Target, a Holliday junction resolvase: MSSRKGYRSELEAVHEYEKRGWTVYKPQKTSKFGTQDIFGMFDLIALSPDGSEIHFVQVKSNSTHGFLKKLKDWREKHKVKKVEWRLMVRLDARKHETKWRIYR

Starting design, a 72-residue minibinder: MSDTLKLLREIALAIIAVIFKRFKKQGRKKADVEVKVTPNPKTRKLTLEFRGKNPDGSEKVFRRYEFPAPPS

Predicted complex (target, then binder):
Amino acid sequence: MSSRKGYRSELEAVHEYEKRGWTVYKPQKTSKFGTQDIFGMFDLIALSPDGSEIHFVQVKSNSTHGFLKKLKDWREKHKVKKVEWRLMVRLDARKHETKWRIYR
Amino acid sequence: MSDTLKLLREIALAIIAVIFKRFKKQGRKKADVEVKVTPNPKTRKLTLEFRGKNPDGSEKVFRRYEFPAPPS
Repeated sequence: MSSRKGYRSELEAVHEYEKRGWTVYKPQKTSKFGTQDIFGMFDLIALSPDGSEIHFVQVKSNSTHGFLKKLKDWREKHKVKKVEWRLMVRLDARKHETKWRIYR
Repeated sequence: MSDTLKLLREIALAIIAVIFKRFKKQGRKKADVEVKVTPNPKTRKLTLEFRGKNPDGSEKVFRRYEFPAPPS
């Protein structure tokens, strides 16, 4: 119920990537106890059109919801070439386009 | 297994998942693609290859990713 706004933000993030030719995979959250791995921590996995870059993306609405600290700690421990760990925050965009704040 | 090897394994699984989604959009079946994971101790790299067959039956590598091996 309360996650429907977040689901819409995830779909909009998928749309943003797909418009640019990226392929996006949304991991399915299938377990209540298995949320601490990459598939539990990130909502989207996006592969660039030429396959040279991959983004792991958490999507939030309106604010970082405390994820920015978690992401910062994660990036310090997990530096991998050509991999970007990203937080995308969907801001209230009531006009013609969705507005994003991107932390990388 | 070290924490860094766990990370590289999870990254490889993520790449496999997203590439197979791209293949599905292209009409390629999962059964037609072999995934080969090869460590190289001399270069300290982990190589991920997606292999298939050309129409004439010969082998081809249509995607290759290389990851630096984690520091020991």

The binder's first helix lay across a largely hydrophobic site on the target, comprising strand residues Thr23 to Tyr25, Ile45, Leu47, Ile54, Phe56 and Trp85, and loop residues including Phe39, His78 and Val80. The binder's third strand reached the target's Gly51. All structures and outcomes described here were computed, and no affinity was measured. Mutations refer to the binder, and each step was compared with the best design so far.

## Step 1: A17S, K21V and F67H

Binder Ala17 touched the target's Tyr25, Lys21 lay along Thr23 to Tyr25 and hydrogen-bonded to the Val24 backbone, and Phe67 grazed Val80. With A17S, K21V and F67H together, the design ranked worse and was set aside. No reliable pose emerged, leaving the cause unresolved.

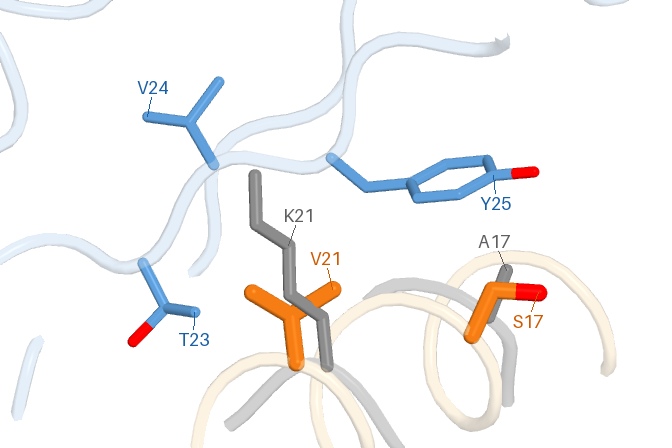
K21V and A17S near Thr23, Val24 and Tyr25, with old side chains gray, new ones orange and target residues blue. Only one of the repeated predictions is pictured each time, with dashes for its possible hydrogen bonds; some don't hold up in repeat predictions, and the text doesn't count them.

## Step 2: L7F

L7F replaced a helix leucine resting against the target's His78 and Trp85. The modelled interaction got stronger, and the mutation was kept. Phe7 preserved those contacts and also reached Phe39, Trp74 and Val80, suggesting that its broad ring filled this aromatic pocket better. Nearby, binder Glu10 lost its close approach to the like-charged target residue Asp37.

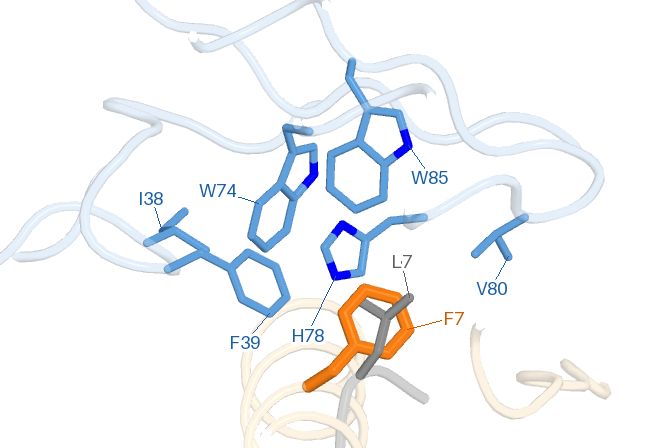
L7F among the target's Ile38, Phe39, Trp74, His78, Val80 and Trp85.

## Step 3: A14V

A14V enlarged a helix residue that faced the target's Phe56. Computed binding went down sharply, and alanine stayed. The variant could not be placed with confidence; plausibly, the helix sat too close to the target here to admit a branched side chain.

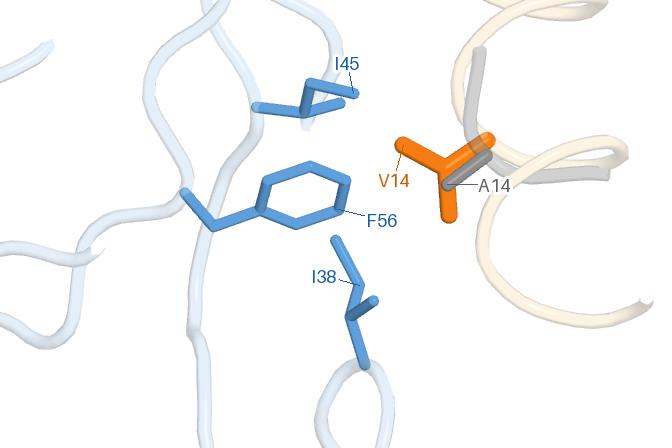
A14V, superposed on the earlier design's pose, beside the target's Ile38, Ile45 and Phe56.

## Step 4: A69H

A69H altered a binder loop residue with no persistent target contact. The ranking held about level, and the mutation was not adopted. Histidine likewise found no steady partner, which probably explained its lack of effect.

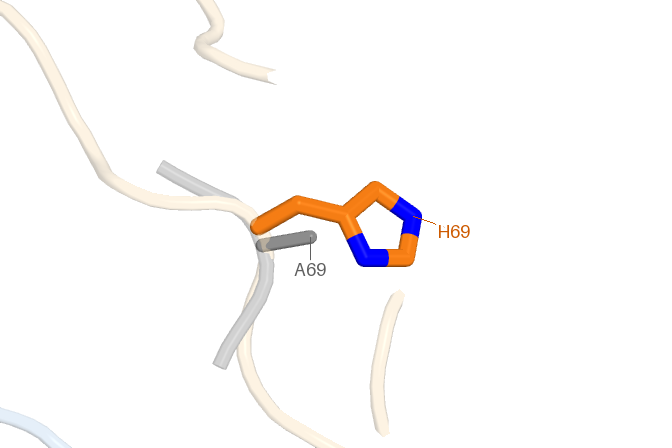
A69H, with no target residue near enough to draw.

## Step 5: D3E

Asp3, at the start of the binder helix, had no stable contact with the target. D3E left the modelled interface essentially unchanged and was not retained. Glutamate kept the negative charge and, despite its extra length, also failed to engage the target.

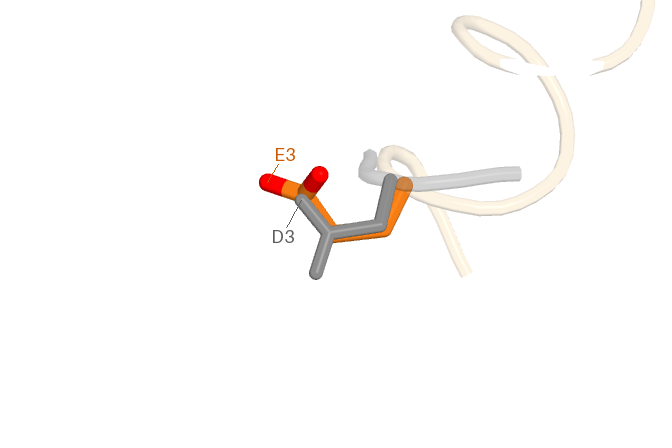
D3E, with no target residue within drawing range.

## Step 6: K21E

K21E reversed the charge of a helix residue that touched the target's Thr23 and Val24 and hydrogen-bonded to the latter's backbone. Computed binding barely moved, so lysine remained. Glu21 touched only Thr23, implying that neither the hydrogen bond nor the positive charge was essential.

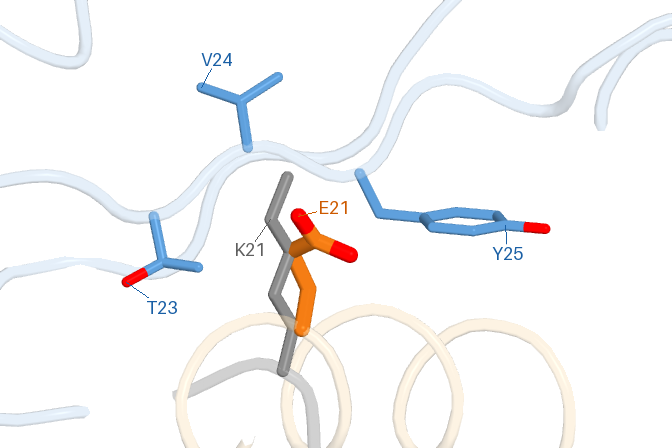
K21E beside the target's Thr23, Val24 and Tyr25.

## Step 7: I11L, A17K and R22Y

In the binder helix, Ile11 contacted the target's Phe39 and Phe56, and Ala17 contacted Tyr25. Arg22 lay against Thr23, Leu47 and Pro49, hydrogen-bonding to Thr23 and the backbone from Leu47 to Pro49. Combining I11L, A17K and R22Y was predicted to boost binding, and all three were carried forward.

Leu11 added Val80 to its partners, Lys17 stayed on Tyr25, and Tyr22 rested on Thr23 and Leu47 without arginine's hydrogen bonds. Elsewhere, binder Lys25 hydrogen-bonded to the target's Thr23, and binder Phe67 reached Val83. Better nonpolar packing may have outweighed the lost bonds, but no single mutation could be credited.

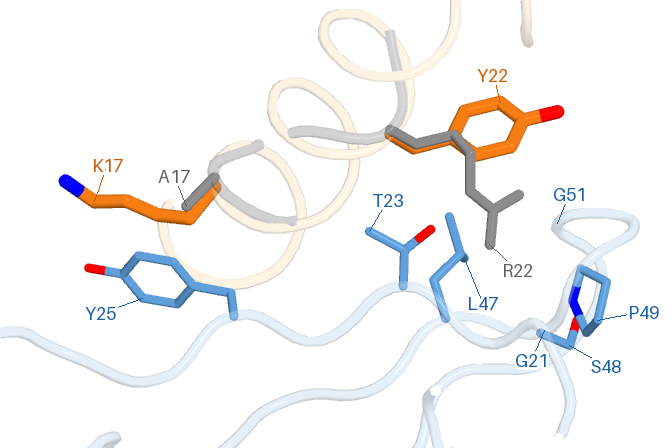
R22Y and A17K near the target's Thr23, Tyr25, Leu47 and Pro49.

## Step 8: I19A, Y22H and R63A

Binder Ile19 touched the target's Leu47, Tyr22 touched Thr23 and Leu47, and Arg63, in the third strand, hydrogen-bonded to the Asp50 backbone. The modelled interface deteriorated with I19A, Y22H and R63A, and the set was discarded. Ala19 scarcely reached Leu47, and Ala63 had no steady contact. His22 gained a hydrogen bond to Thr23 and a contact with Pro49, apparently without compensating, although the individual effects were not separated.

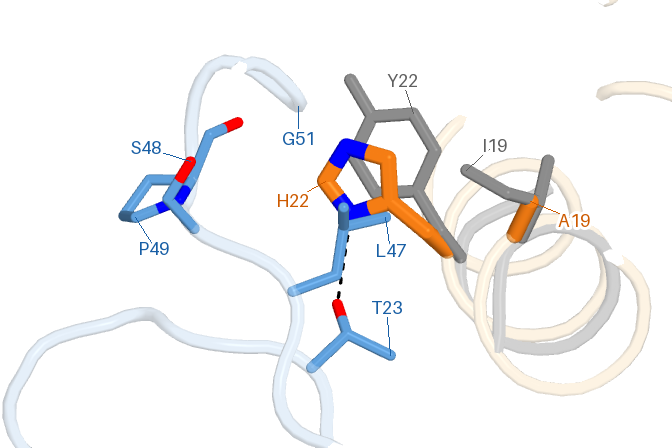
Y22H and I19A near the target's Thr23, Leu47 and Pro49.

## Step 9: F7H

F7H changed the binder ring nestled among the target's Phe39, Trp74, His78, Val80 and Trp85. The variant ranked far worse, and phenylalanine was retained. His7 kept only Phe39 and Trp74, while binder Ala14 and Val18 lost their respective contacts with Phe56 and Leu47. A smaller, more polar ring seemed a poor match for the pocket.

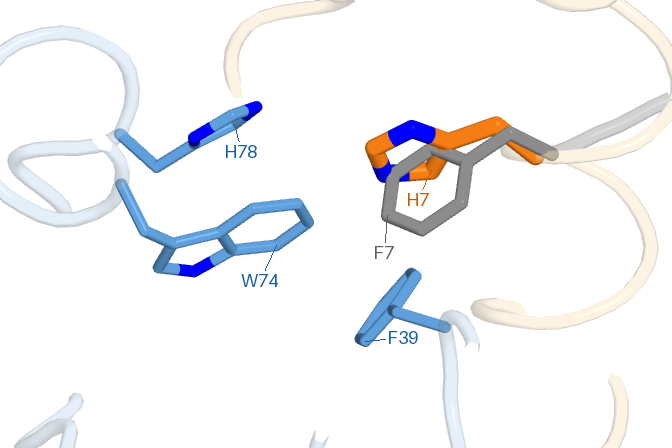
F7H with the target's Phe39, Trp74 and His78, the earlier binder superposed on the new pose.

## Step 10: P68T

Pro68, in the binder's third strand, leaned on the target's Lys81. With P68T, computed binding went up, giving a new best design so far. Thr68 only brushed Lys79, Val80 and Lys81, while the binder's Ser72 gained a contact with Lys77. Threonine suits strands better than proline and may have let the binder's tail settle, though its own contacts did not explain the gain.

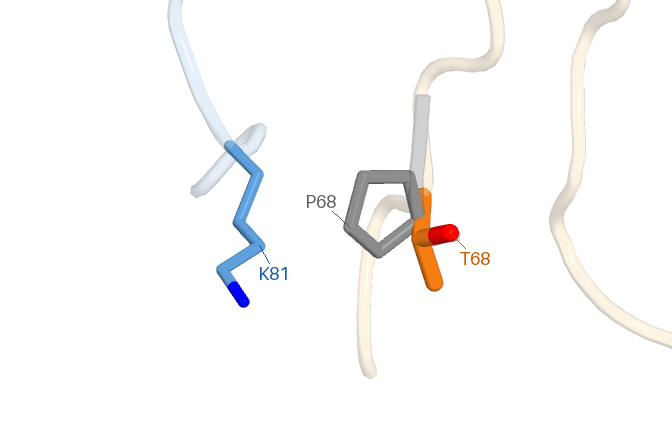
P68T beside the target's Lys81.

## Step 11: F7V, Y22N and R63K

Binder Phe7 occupied the aromatic pocket, Tyr22 lay on the target's Thr23 and Leu47, and Arg63 hydrogen-bonded to the Asp50 backbone. F7V, Y22N and R63K together made the modelled interaction much weaker and were dropped. Val7 merely grazed Phe39, and Lys63 barely reached Gly51, whereas Asn22 kept tyrosine's partners and hydrogen-bonded to Thr23. The vacated pocket was a likely contributor, but its effect was not isolated.

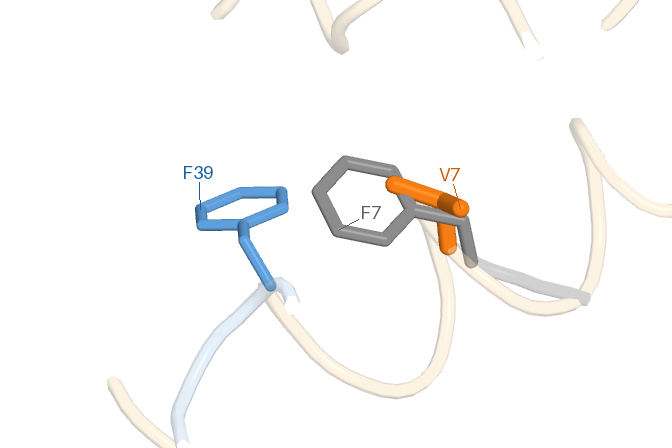
F7V near the target's Phe39, with the earlier binder overlaid on the new pose.

## Step 12: K17V

K17V removed the charge from a helix residue lying against the target's Tyr25. The design ranked about the same, and lysine was kept. Val17 still touched Tyr25, suggesting that a short hydrocarbon served as well as lysine's aliphatic stem.

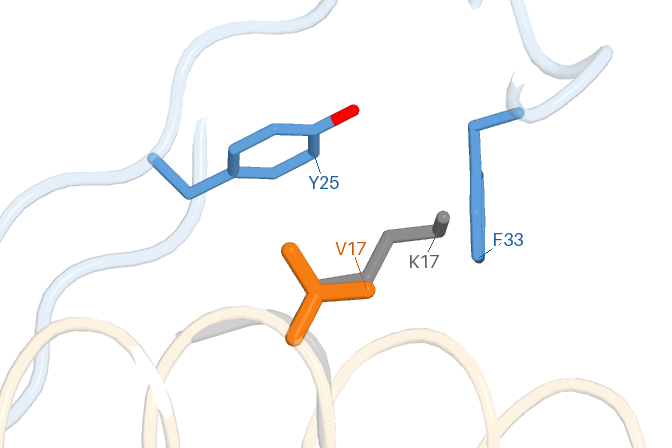
K17V near the target's Tyr25 and Phe33.

## Step 13: F7L

F7L restored the starting residue where binder Phe7 contacted the target's Phe39, Trp74, His78, Val80 and Trp85. This was predicted to diminish binding greatly and was rejected. Leu7 touched only His78, indicating that hydrophobicity alone probably could not replace the ring's size and shape.

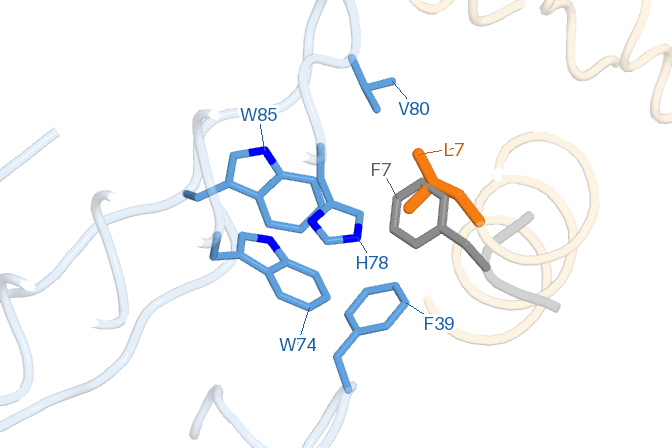
F7L among the target's Phe39, Trp74, His78, Val80 and Trp85.

## Step 14: F7L, K17R and S72Y

Binder Phe7 sat in the aromatic pocket, Lys17 on the target's Tyr25, and the terminal Ser72 on Lys77. Under F7L, K17R and S72Y, the modelled interface deteriorated markedly, and none was adopted. Leu7 reached just Phe39 and His78, Arg17 remained on Tyr25, and Tyr72 had no lasting contact. Given step 13, F7L alone could have accounted for the decline.

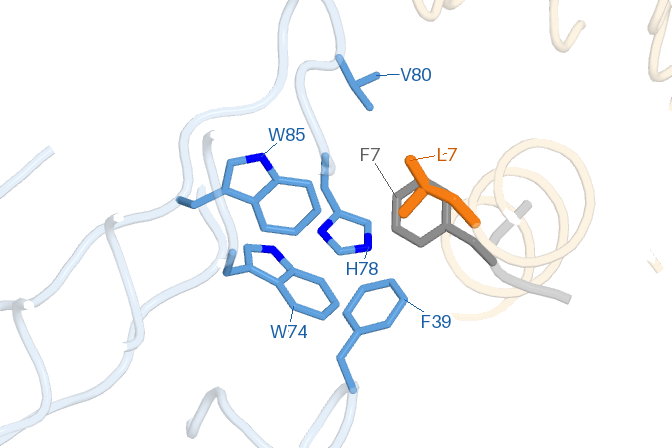
F7L in this variant, with the target's Phe39, Trp74, His78, Val80 and Trp85.

## Step 15: K17L

K17L substituted leucine for the helix lysine adjoining the target's Tyr25. The modelled interaction was about as strong as before, so lysine stayed. Leu17 maintained the contact, consistent with a position indifferent to added hydrophobicity.

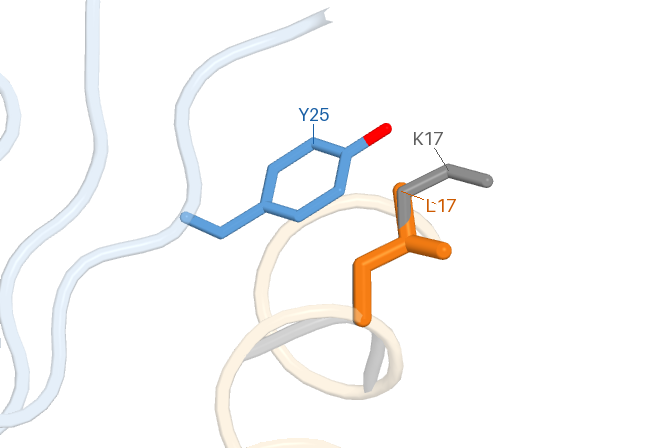
K17L against the target's Tyr25.

## Step 16: I15V

I15V shortened a helix side chain that met the target's Ile54. The design ranked better, and the mutation was kept. Val15 still touched Ile54, and binder Pro70 gained a contact with His78, while binder Leu11 lost Phe39 and binder Lys25 lost Thr23. The smaller residue may have eased the helix's fit, but the contacts offered no clear explanation.

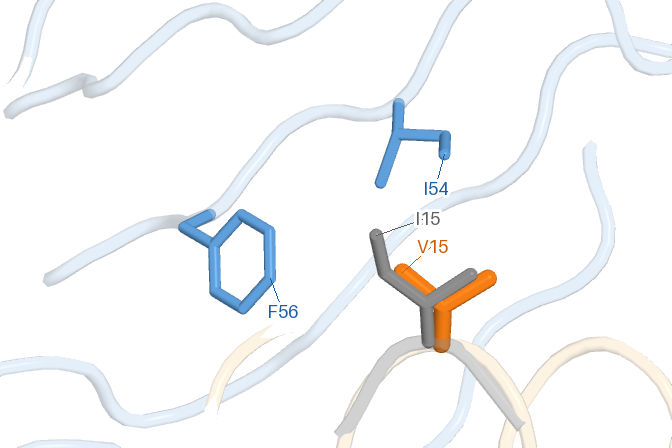
I15V beside the target's Ile54 and Phe56.

## Final design and target preferences

The best design overall carried L7F, I11L, I15V, A17K, R22Y and P68T. It ranked far better than the start, with a confidently predicted interface.

Final sequence: MSDTLKFLRELALAVIKVIFKYFKKQGRKKADVEVKVTPNPKTRKLTLEFRGKNPDGSEKVFRRYEFTAPPS

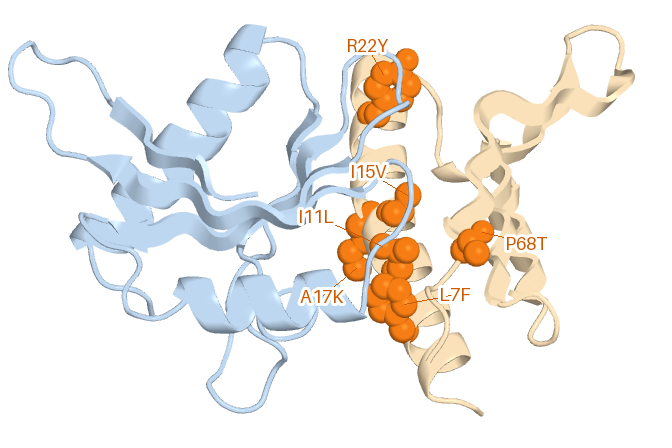
The final complex, with the target pale blue, the binder pale orange and side chains differing from the start as orange spheres.

The predictions favored a nonpolar helix face anchored by phenylalanine at binder position 7, among the target's Phe39, Trp74, His78, Val80 and Trp85. They also favored compact side chains near the target's strands: Ala14 against Phe56 and Val15 against Ile54. Binder Leu11 covered Phe56 and Val80, Val18 spanned Thr23 to Tyr25, Ile45 and Leu47, and Ile19 and Tyr22 flanked Leu47, although their separate contributions were untested. In the binder's third strand, Tyr65 and Phe67 added aromatic packing on the target's Ile54, and threonine was preferred to proline at position 68.

Binder positions 3, 17, 21 and 69 tolerated the single mutations tried, without predicted gain. The computed results argued most strongly against smaller or more polar residues at position 7 and against enlarging position 14 to valine.